The target is a bacterial transcriptional regulator of the BlaI/MecI/CopY family.

Target sequence: MNTKSSTHPELTETELEVMKTLWSQGESSAREAHERLAHRLGWAYTTSRTTLDRMVDKGLVERRSSHGLYLYDAAVSRPVGLAGLVQRLAGRVLEVEASRVVSLFTEGLELSAEEVAELEALIEESEP

Starting nanobody, numbered sequentially along the chain: EVQLVESGGGLVQAGGSLRLSCVASGIIIRHYRMAWYRQPPGNERDWVATIGLNSATYADSVKGRFTVSRDNAKNTLYLQMNSLEPEDTATYYCWDAANKIWGQGTLVTVSS

The two are predicted to dock like this:
């Protein structure tokens, strides 16, 4: 029996690095995204390309054709992408309310006050 | 559940304008990359425009005539269509790539 979760996506560590790249630089070719991923993680181009395409299949990234080239961009915002990670950290690791974890993420990812509020709202919708 | 409901289609004369709406429920659209597609009669569904988190992009056939936008307070995506041509006749759909959800569509007919 499949239980479809209405909770937010939980990004793997690898997926988070890709999303951080796209949130920061916007719509990118696989080569453009790769240049930052290679710098940060030491990835080969094929690893970057394969990871992007798998993230398209998962709904985290959208790919479009433009003049013979595939372009990739984040399909979800930072608050949506981070909500699952915050909930997992708070609930399964620290055993505290997720709202108390949010401030730890805001400085590292340069979230605006609006994005912080939106993340808190998304987390509250998901809590029992 | 995520739902997208298009409206605003209808019959319009060539050269005219029309604004389509896509009201979303189950998601907050400002957090999602959203798009408009269209399906001309007897043809496949074609990409029209995308509104990303920071930018909007358009198919070459509609650049300069169509504008995609959001109204976050109403959780609504818009497609403003100006200088309409008979070739713009189609059923227009909004699309949420993250949840892989289509709306039910709204028919636009452009007469000469």

All structures and binding effects described here are computed, not measured.

## Variant 1

R30->K + R33->Y edits CDR1. R30 forms a salt bridge with the target's E118, while R33 pairs with target E27, E62 and D73 but lies near the like-charged R64. The variant ranks higher and becomes the parent sequence. K30 keeps its bridge. Y33 gives up all three, yet preserves the packing on target E62, D73 and A75 and the backbone hydrogen bond to A75. A neutral ring may suit this mixed-charge patch, though neither edit is tested alone.

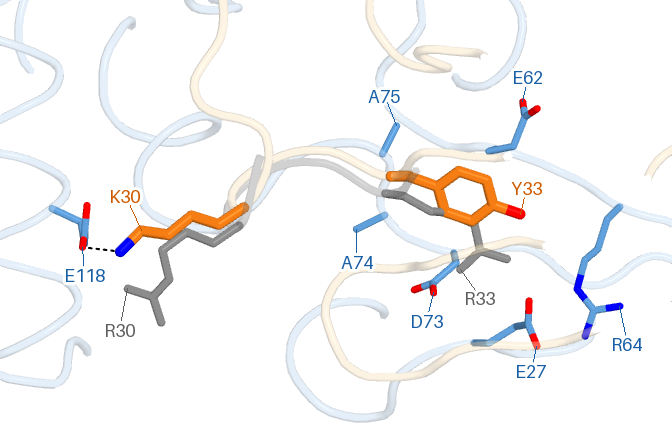
R33->Y + R30->K near target E62, D73 and E118, with old side chains gray, new ones orange and target residues blue. These views use one predicted model apiece and draw its polar contacts as dashes; the description keeps to bonds found in a majority of the models.

## Variant 2

In Y32->H + Y33->F + L53->Y, the old residues touch target V76 (Y32), E62, D73 and A75 (Y33), and A74, V76 and S77 (L53, in CDR2). Predicted binding is far worse. No reliable pose emerges, so the loss cannot be traced to one edit.

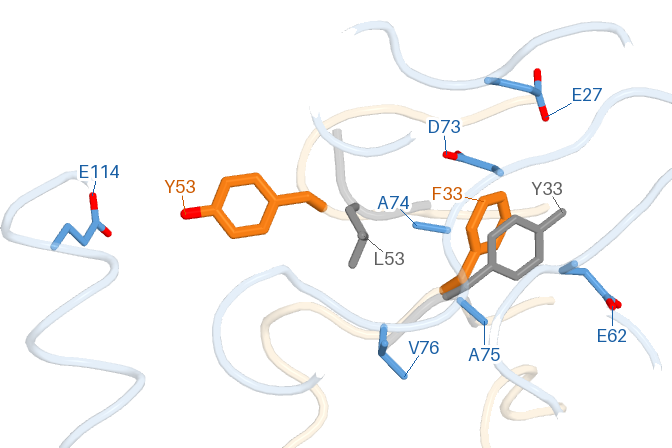
L53->Y + Y33->F overlaid on the parent's pose, near target E62 and D73 to V76.

## Variant 3

H31->W + Y32->H replaces two CDR1 neighbors. H31 hydrogen-bonds to target S77 and E118 and packs against P79, V80 and L122, and Y32 rests on V76. This pair is expected to hurt badly. The model cannot place the binder with confidence; tryptophan may be too bulky, but Y32->H could equally be responsible.

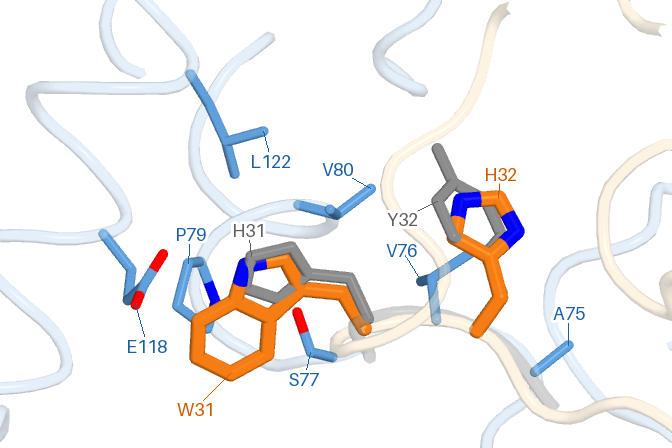
H31->W + Y32->H superimposed on the parent's pose, beside target V76, S77, V80 and E118.

## Variant 4

H31->L + T57->E removes the histidine's side-chain bonds to the target and changes a CDR2 threonine that only grazes target E27 and R64. It ranks much lower. The pose is too uncertain to show whether the lost bonds or the added charge matters more.

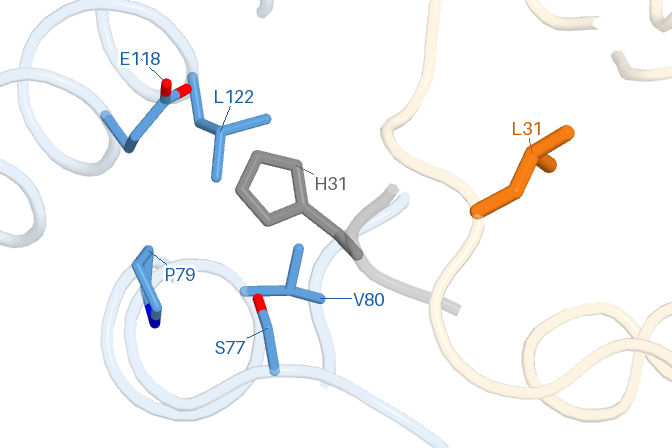
H31->L overlaid on the parent's pose, among target S77, V80, E118 and L122.

## Variant 5

H31->Y + Y32->H + Y33->L changes three consecutive residues, which together cover the target's A75 to S77 loop and reach E62 and E118. The combination is predicted to diminish binding sharply and yields no dependable pose. All three variants containing Y32->H fare poorly, but each carries other edits.

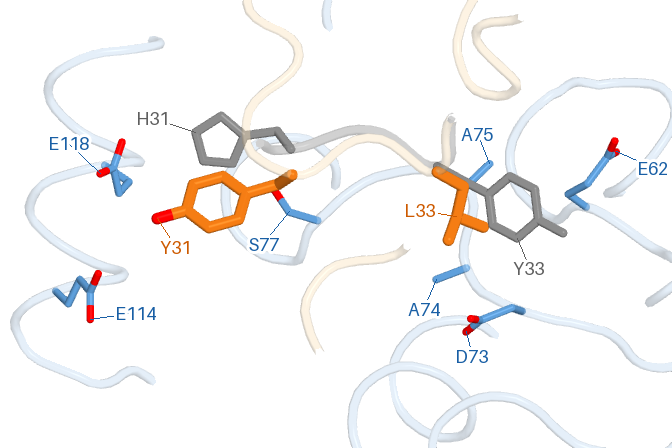
H31->Y + Y33->L placed on the parent's pose, near target E62, A75, S77 and E118.

## Variant 6

H31->S puts a small polar residue where histidine packs among target S77, P79, V80, E118 and L122. By the score it is far inferior. Serine retains the backbone bond to S77 and a hydrogen bond to E118, but the packing disappears, as does the binder's K30 salt bridge. Hydrogen bonds alone seem insufficient at this site.

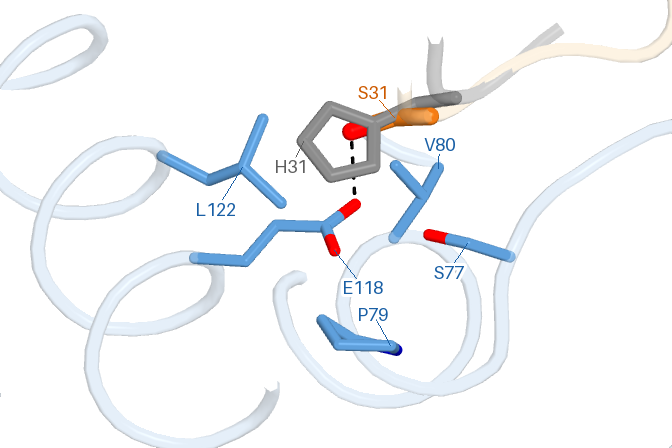
H31->S with target S77, P79, V80, E118 and L122.

## Variant 7

L53->F enlarges the CDR2 side chain lying against target A74, V76 and S77. The variant is predicted to bind better and is the new parent sequence. F53 holds those contacts and adds A75. The edit is isolated, so it earns the credit, probably because a flat ring covers these small residues more fully.

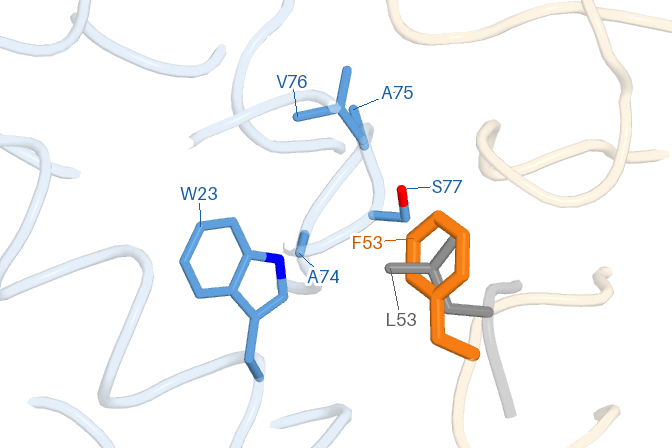
L53->F beside target W23 and A74 to S77.

## Variant 8

H31->M + F53->L exchanges the histidine bonded to target S77 and E118 and the ring spanning A74 to S77. The result ranks far lower. M31 keeps backbone bonds to S77 and packs on V80, E118 and L122, but loses P79 and the hydrogen bond to E118. L53 no longer reaches A75. Undoing the previous gain likely explains part of the drop, and methionine may add to it.

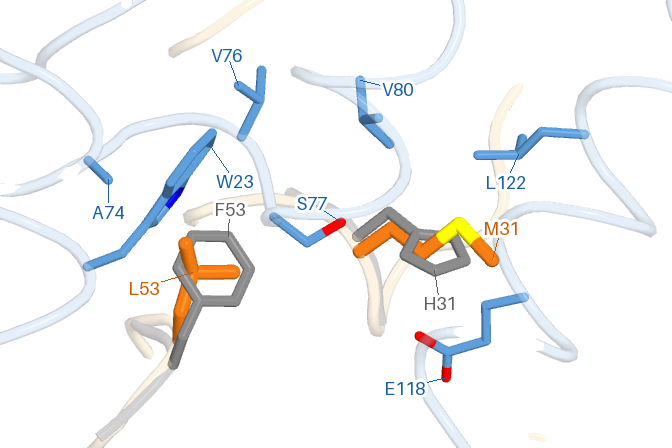
H31->M + F53->L near target A74, V76, S77, V80 and E118.

## Variant 9

H31->L, this time alone, substitutes a hydrophobic side chain for the histidine that links target S77 and E118. It is expected to hurt severely. The binder shifts, leaving L31 without any lasting target contact. In this parent sequence, histidine's polar bonds may help fix the pose.

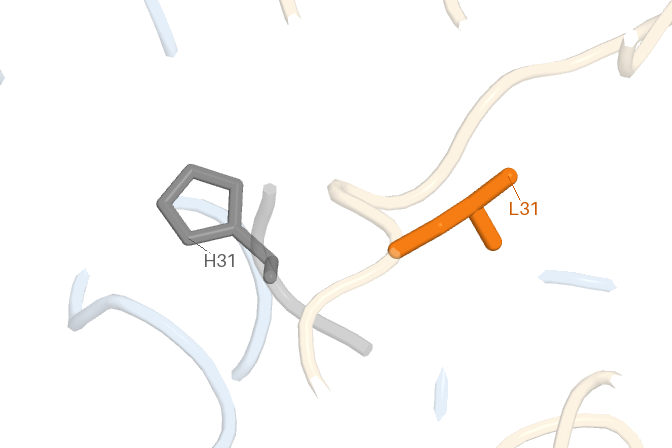
H31->L with the old binder laid onto the new pose, where no target residue is close enough to draw.

## Variant 10

K30->E + T57->I alters the lysine paired with target E118 and a threonine that, in the current parent, hydrogen-bonds to target R64. Predicted binding falls steeply, and no trustworthy pose is found. Glutamate would plausibly repel E118, and isoleucine's side chain cannot hydrogen-bond, so either edit could contribute.

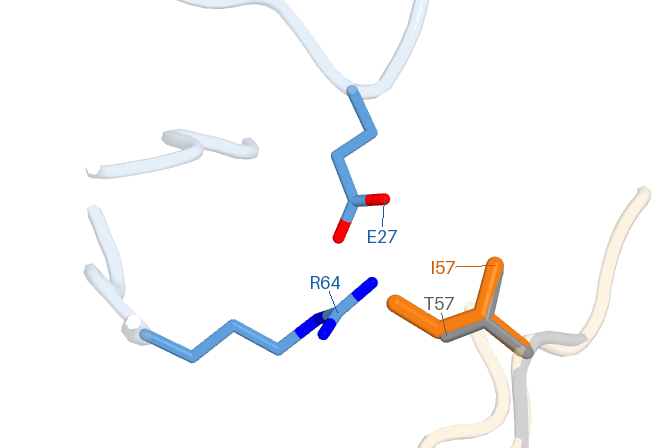
T57->I overlaid on the parent's pose, near target E27 and R64.

## Variant 11

Y32->K + Y33->N + F53->N swaps three aromatics for polar residues. The rings cover target E62 and D73 to S77. This variant is greatly inferior by the score. Its placement is unresolved, but the loss of so much packing surface is a reasonable explanation.

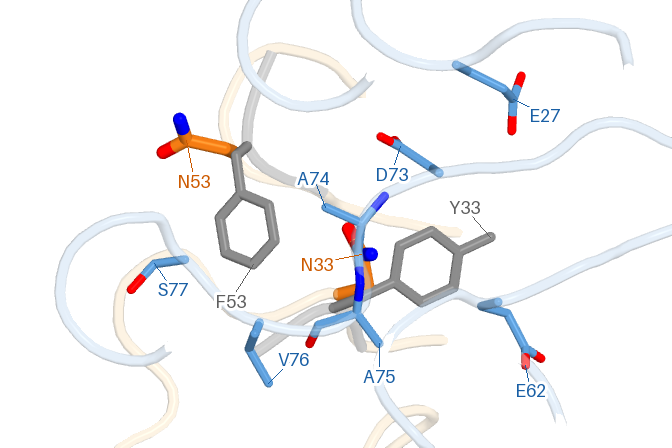
Y33->N + F53->N superimposed on the parent's pose, beside target E62 and D73 to S77.

## Variant 12

Y33->W + G52->T + F53->Y adds bulk at three positions. Y33 lies on target E62, D73 and A75, G52 just brushes D73, and F53 covers A74 to S77. The variant ranks far below the parent sequence. Crowding around the target's strand is possible, but the pose is too doubtful to confirm it.

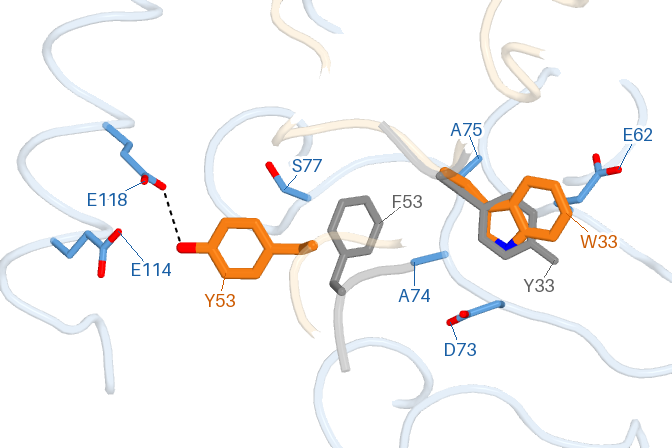
Y33->W + F53->Y near target E62, D73, A74, A75 and S77.

## Variant 13

H31->L + N54->H + S55->G combines the CDR1 leucine with two CDR2 edits. H31 bonds to target S77 and E118, N54 skims target L22, W23 and G26, and S55 makes no consistent contact. The set is predicted to boost binding and becomes the parent sequence.

L31 now keeps backbone bonds to S77 and packs against V80, E118 and L122. H54 packs on W23 and G26 and hydrogen-bonds to the W23 backbone, while G55 stays clear of the target. The binder's K30 gains a bridge to E114, and its Y32 reaches V80. Since H31->L alone ranks far lower, the CDR2 edits appear to change what position 31 tolerates. H54 may supply a second anchor and G55 may ease the loop's turn, but their effects are not separated.

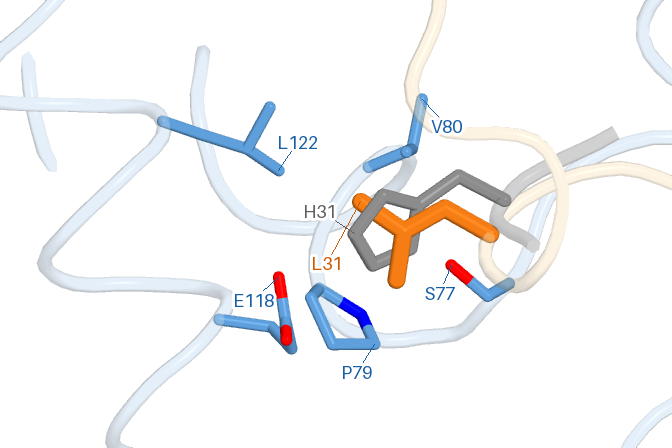
H31->L among target S77, P79, V80, E118 and L122.

## Variant 14

F53->I + W95->R + A97->E extends the edits into CDR3. F53 covers target A74 to S77, W95 and A97 both pack on target E62, and W95 also hydrogen-bonds to it. The variant is predicted to bind much worse and has no reliable pose. Placing glutamate near E62 and removing two rings are both plausible causes.

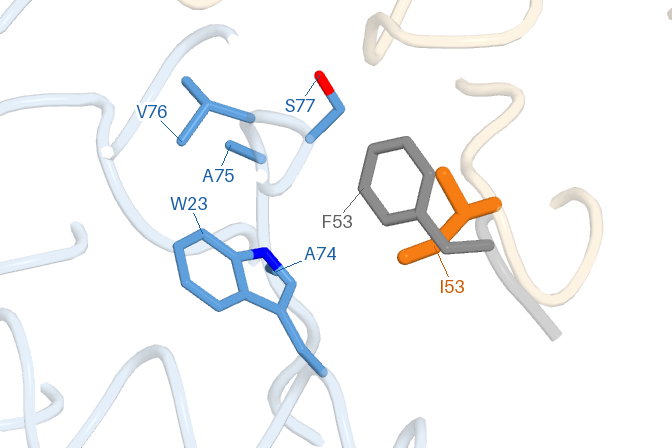
F53->I near target W23 and A74 to S77.

## Variant 15

I28->P + L31->Y + Y32->N reworks CDR1. I28 has no persistent contact, L31 sits against target S77, V80, E118 and L122, and Y32 covers V76 and V80. These edits are expected to hurt substantially. P28 remains away from the target and Y31 retains much of the packing, but N32 only grazes A75 and V76, and K30 loses both salt bridges. Weaker coverage of the valines and a disturbed loop may both matter.

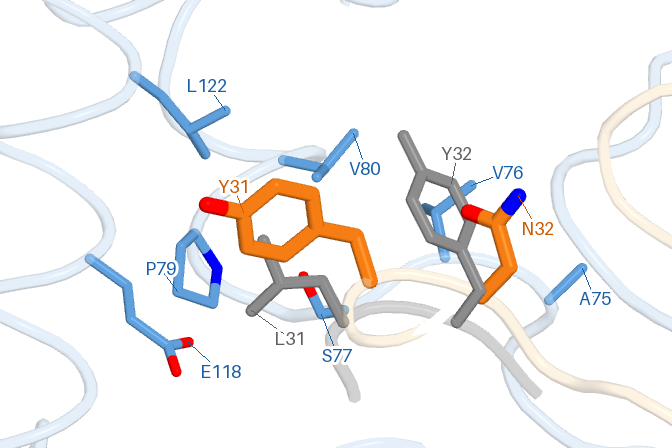
L31->Y + Y32->N beside target V76, S77, V80, E118 and L122.

## Variant 16

K30->R + Y33->R + F53->L restores three starting residues. K30 bridges target E114 and E118, Y33 packs on E62, D73 and A75, and F53 spans A74 to S77. The variant ranks much lower. R33 regains its three salt bridges, along with its closeness to target R64. R30 bridges only E118, and L53 loses A75 and V76. As in variant 1, more salt bridges at position 33 do not bring a higher rank.

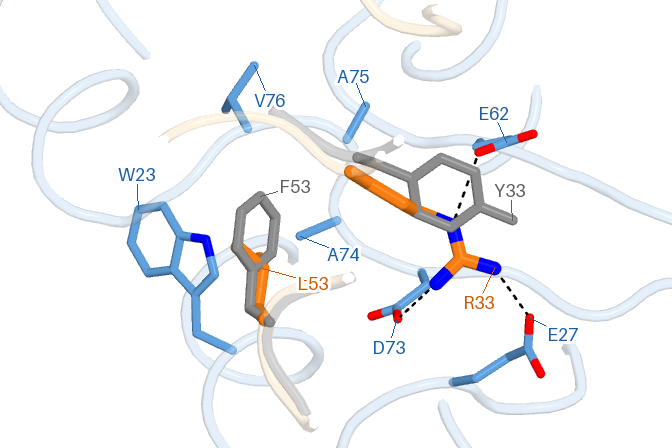
Y33->R + F53->L near target E27, E62 and D73 to V76.

## The resulting design

The best design is variant 13, which carries R30->K + H31->L + R33->Y + L53->F + N54->H + S55->G. It ranks far above the start, and its interface is predicted with confidence.

Final sequence: EVQLVESGGGLVQAGGSLRLSCVASGIIIKLYYMAWYRQPPGNERDWVATIGFHGATYADSVKGRFTVSRDNAKNTLYLQMNSLEPEDTATYYCWDAANKIWGQGTLVTVSS

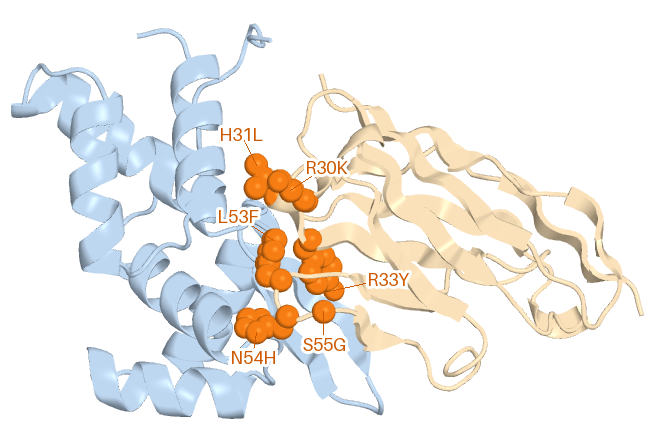
The final complex, with the target pale blue, the binder pale orange and side chains that differ from the start as orange spheres.

The predictions favor a binder that covers the target's D73 to S77 stretch with aromatics, using Y32, Y33 and F53, while the backbones of binder residues 31 and 33 bond to S77 and A75. F53 has the cleanest support, from a single edit. Position 30 appears to suit lysine, facing the acidic helix residues E114 and E118. Position 31 seems to need packing against V80 and L122, from histidine or, when H54 and G55 are present, from leucine. H54 extends the interface to target W23, and the binder's W95 and A97 lie against E62.

The predictions disfavor serine at 31, and leucine there without the CDR2 edits. On weaker evidence from combined edits, they also disfavor acidic residues at 30 or 97, smaller polar replacements for the three aromatics, and extra bulk across 33, 52 and 53 at once.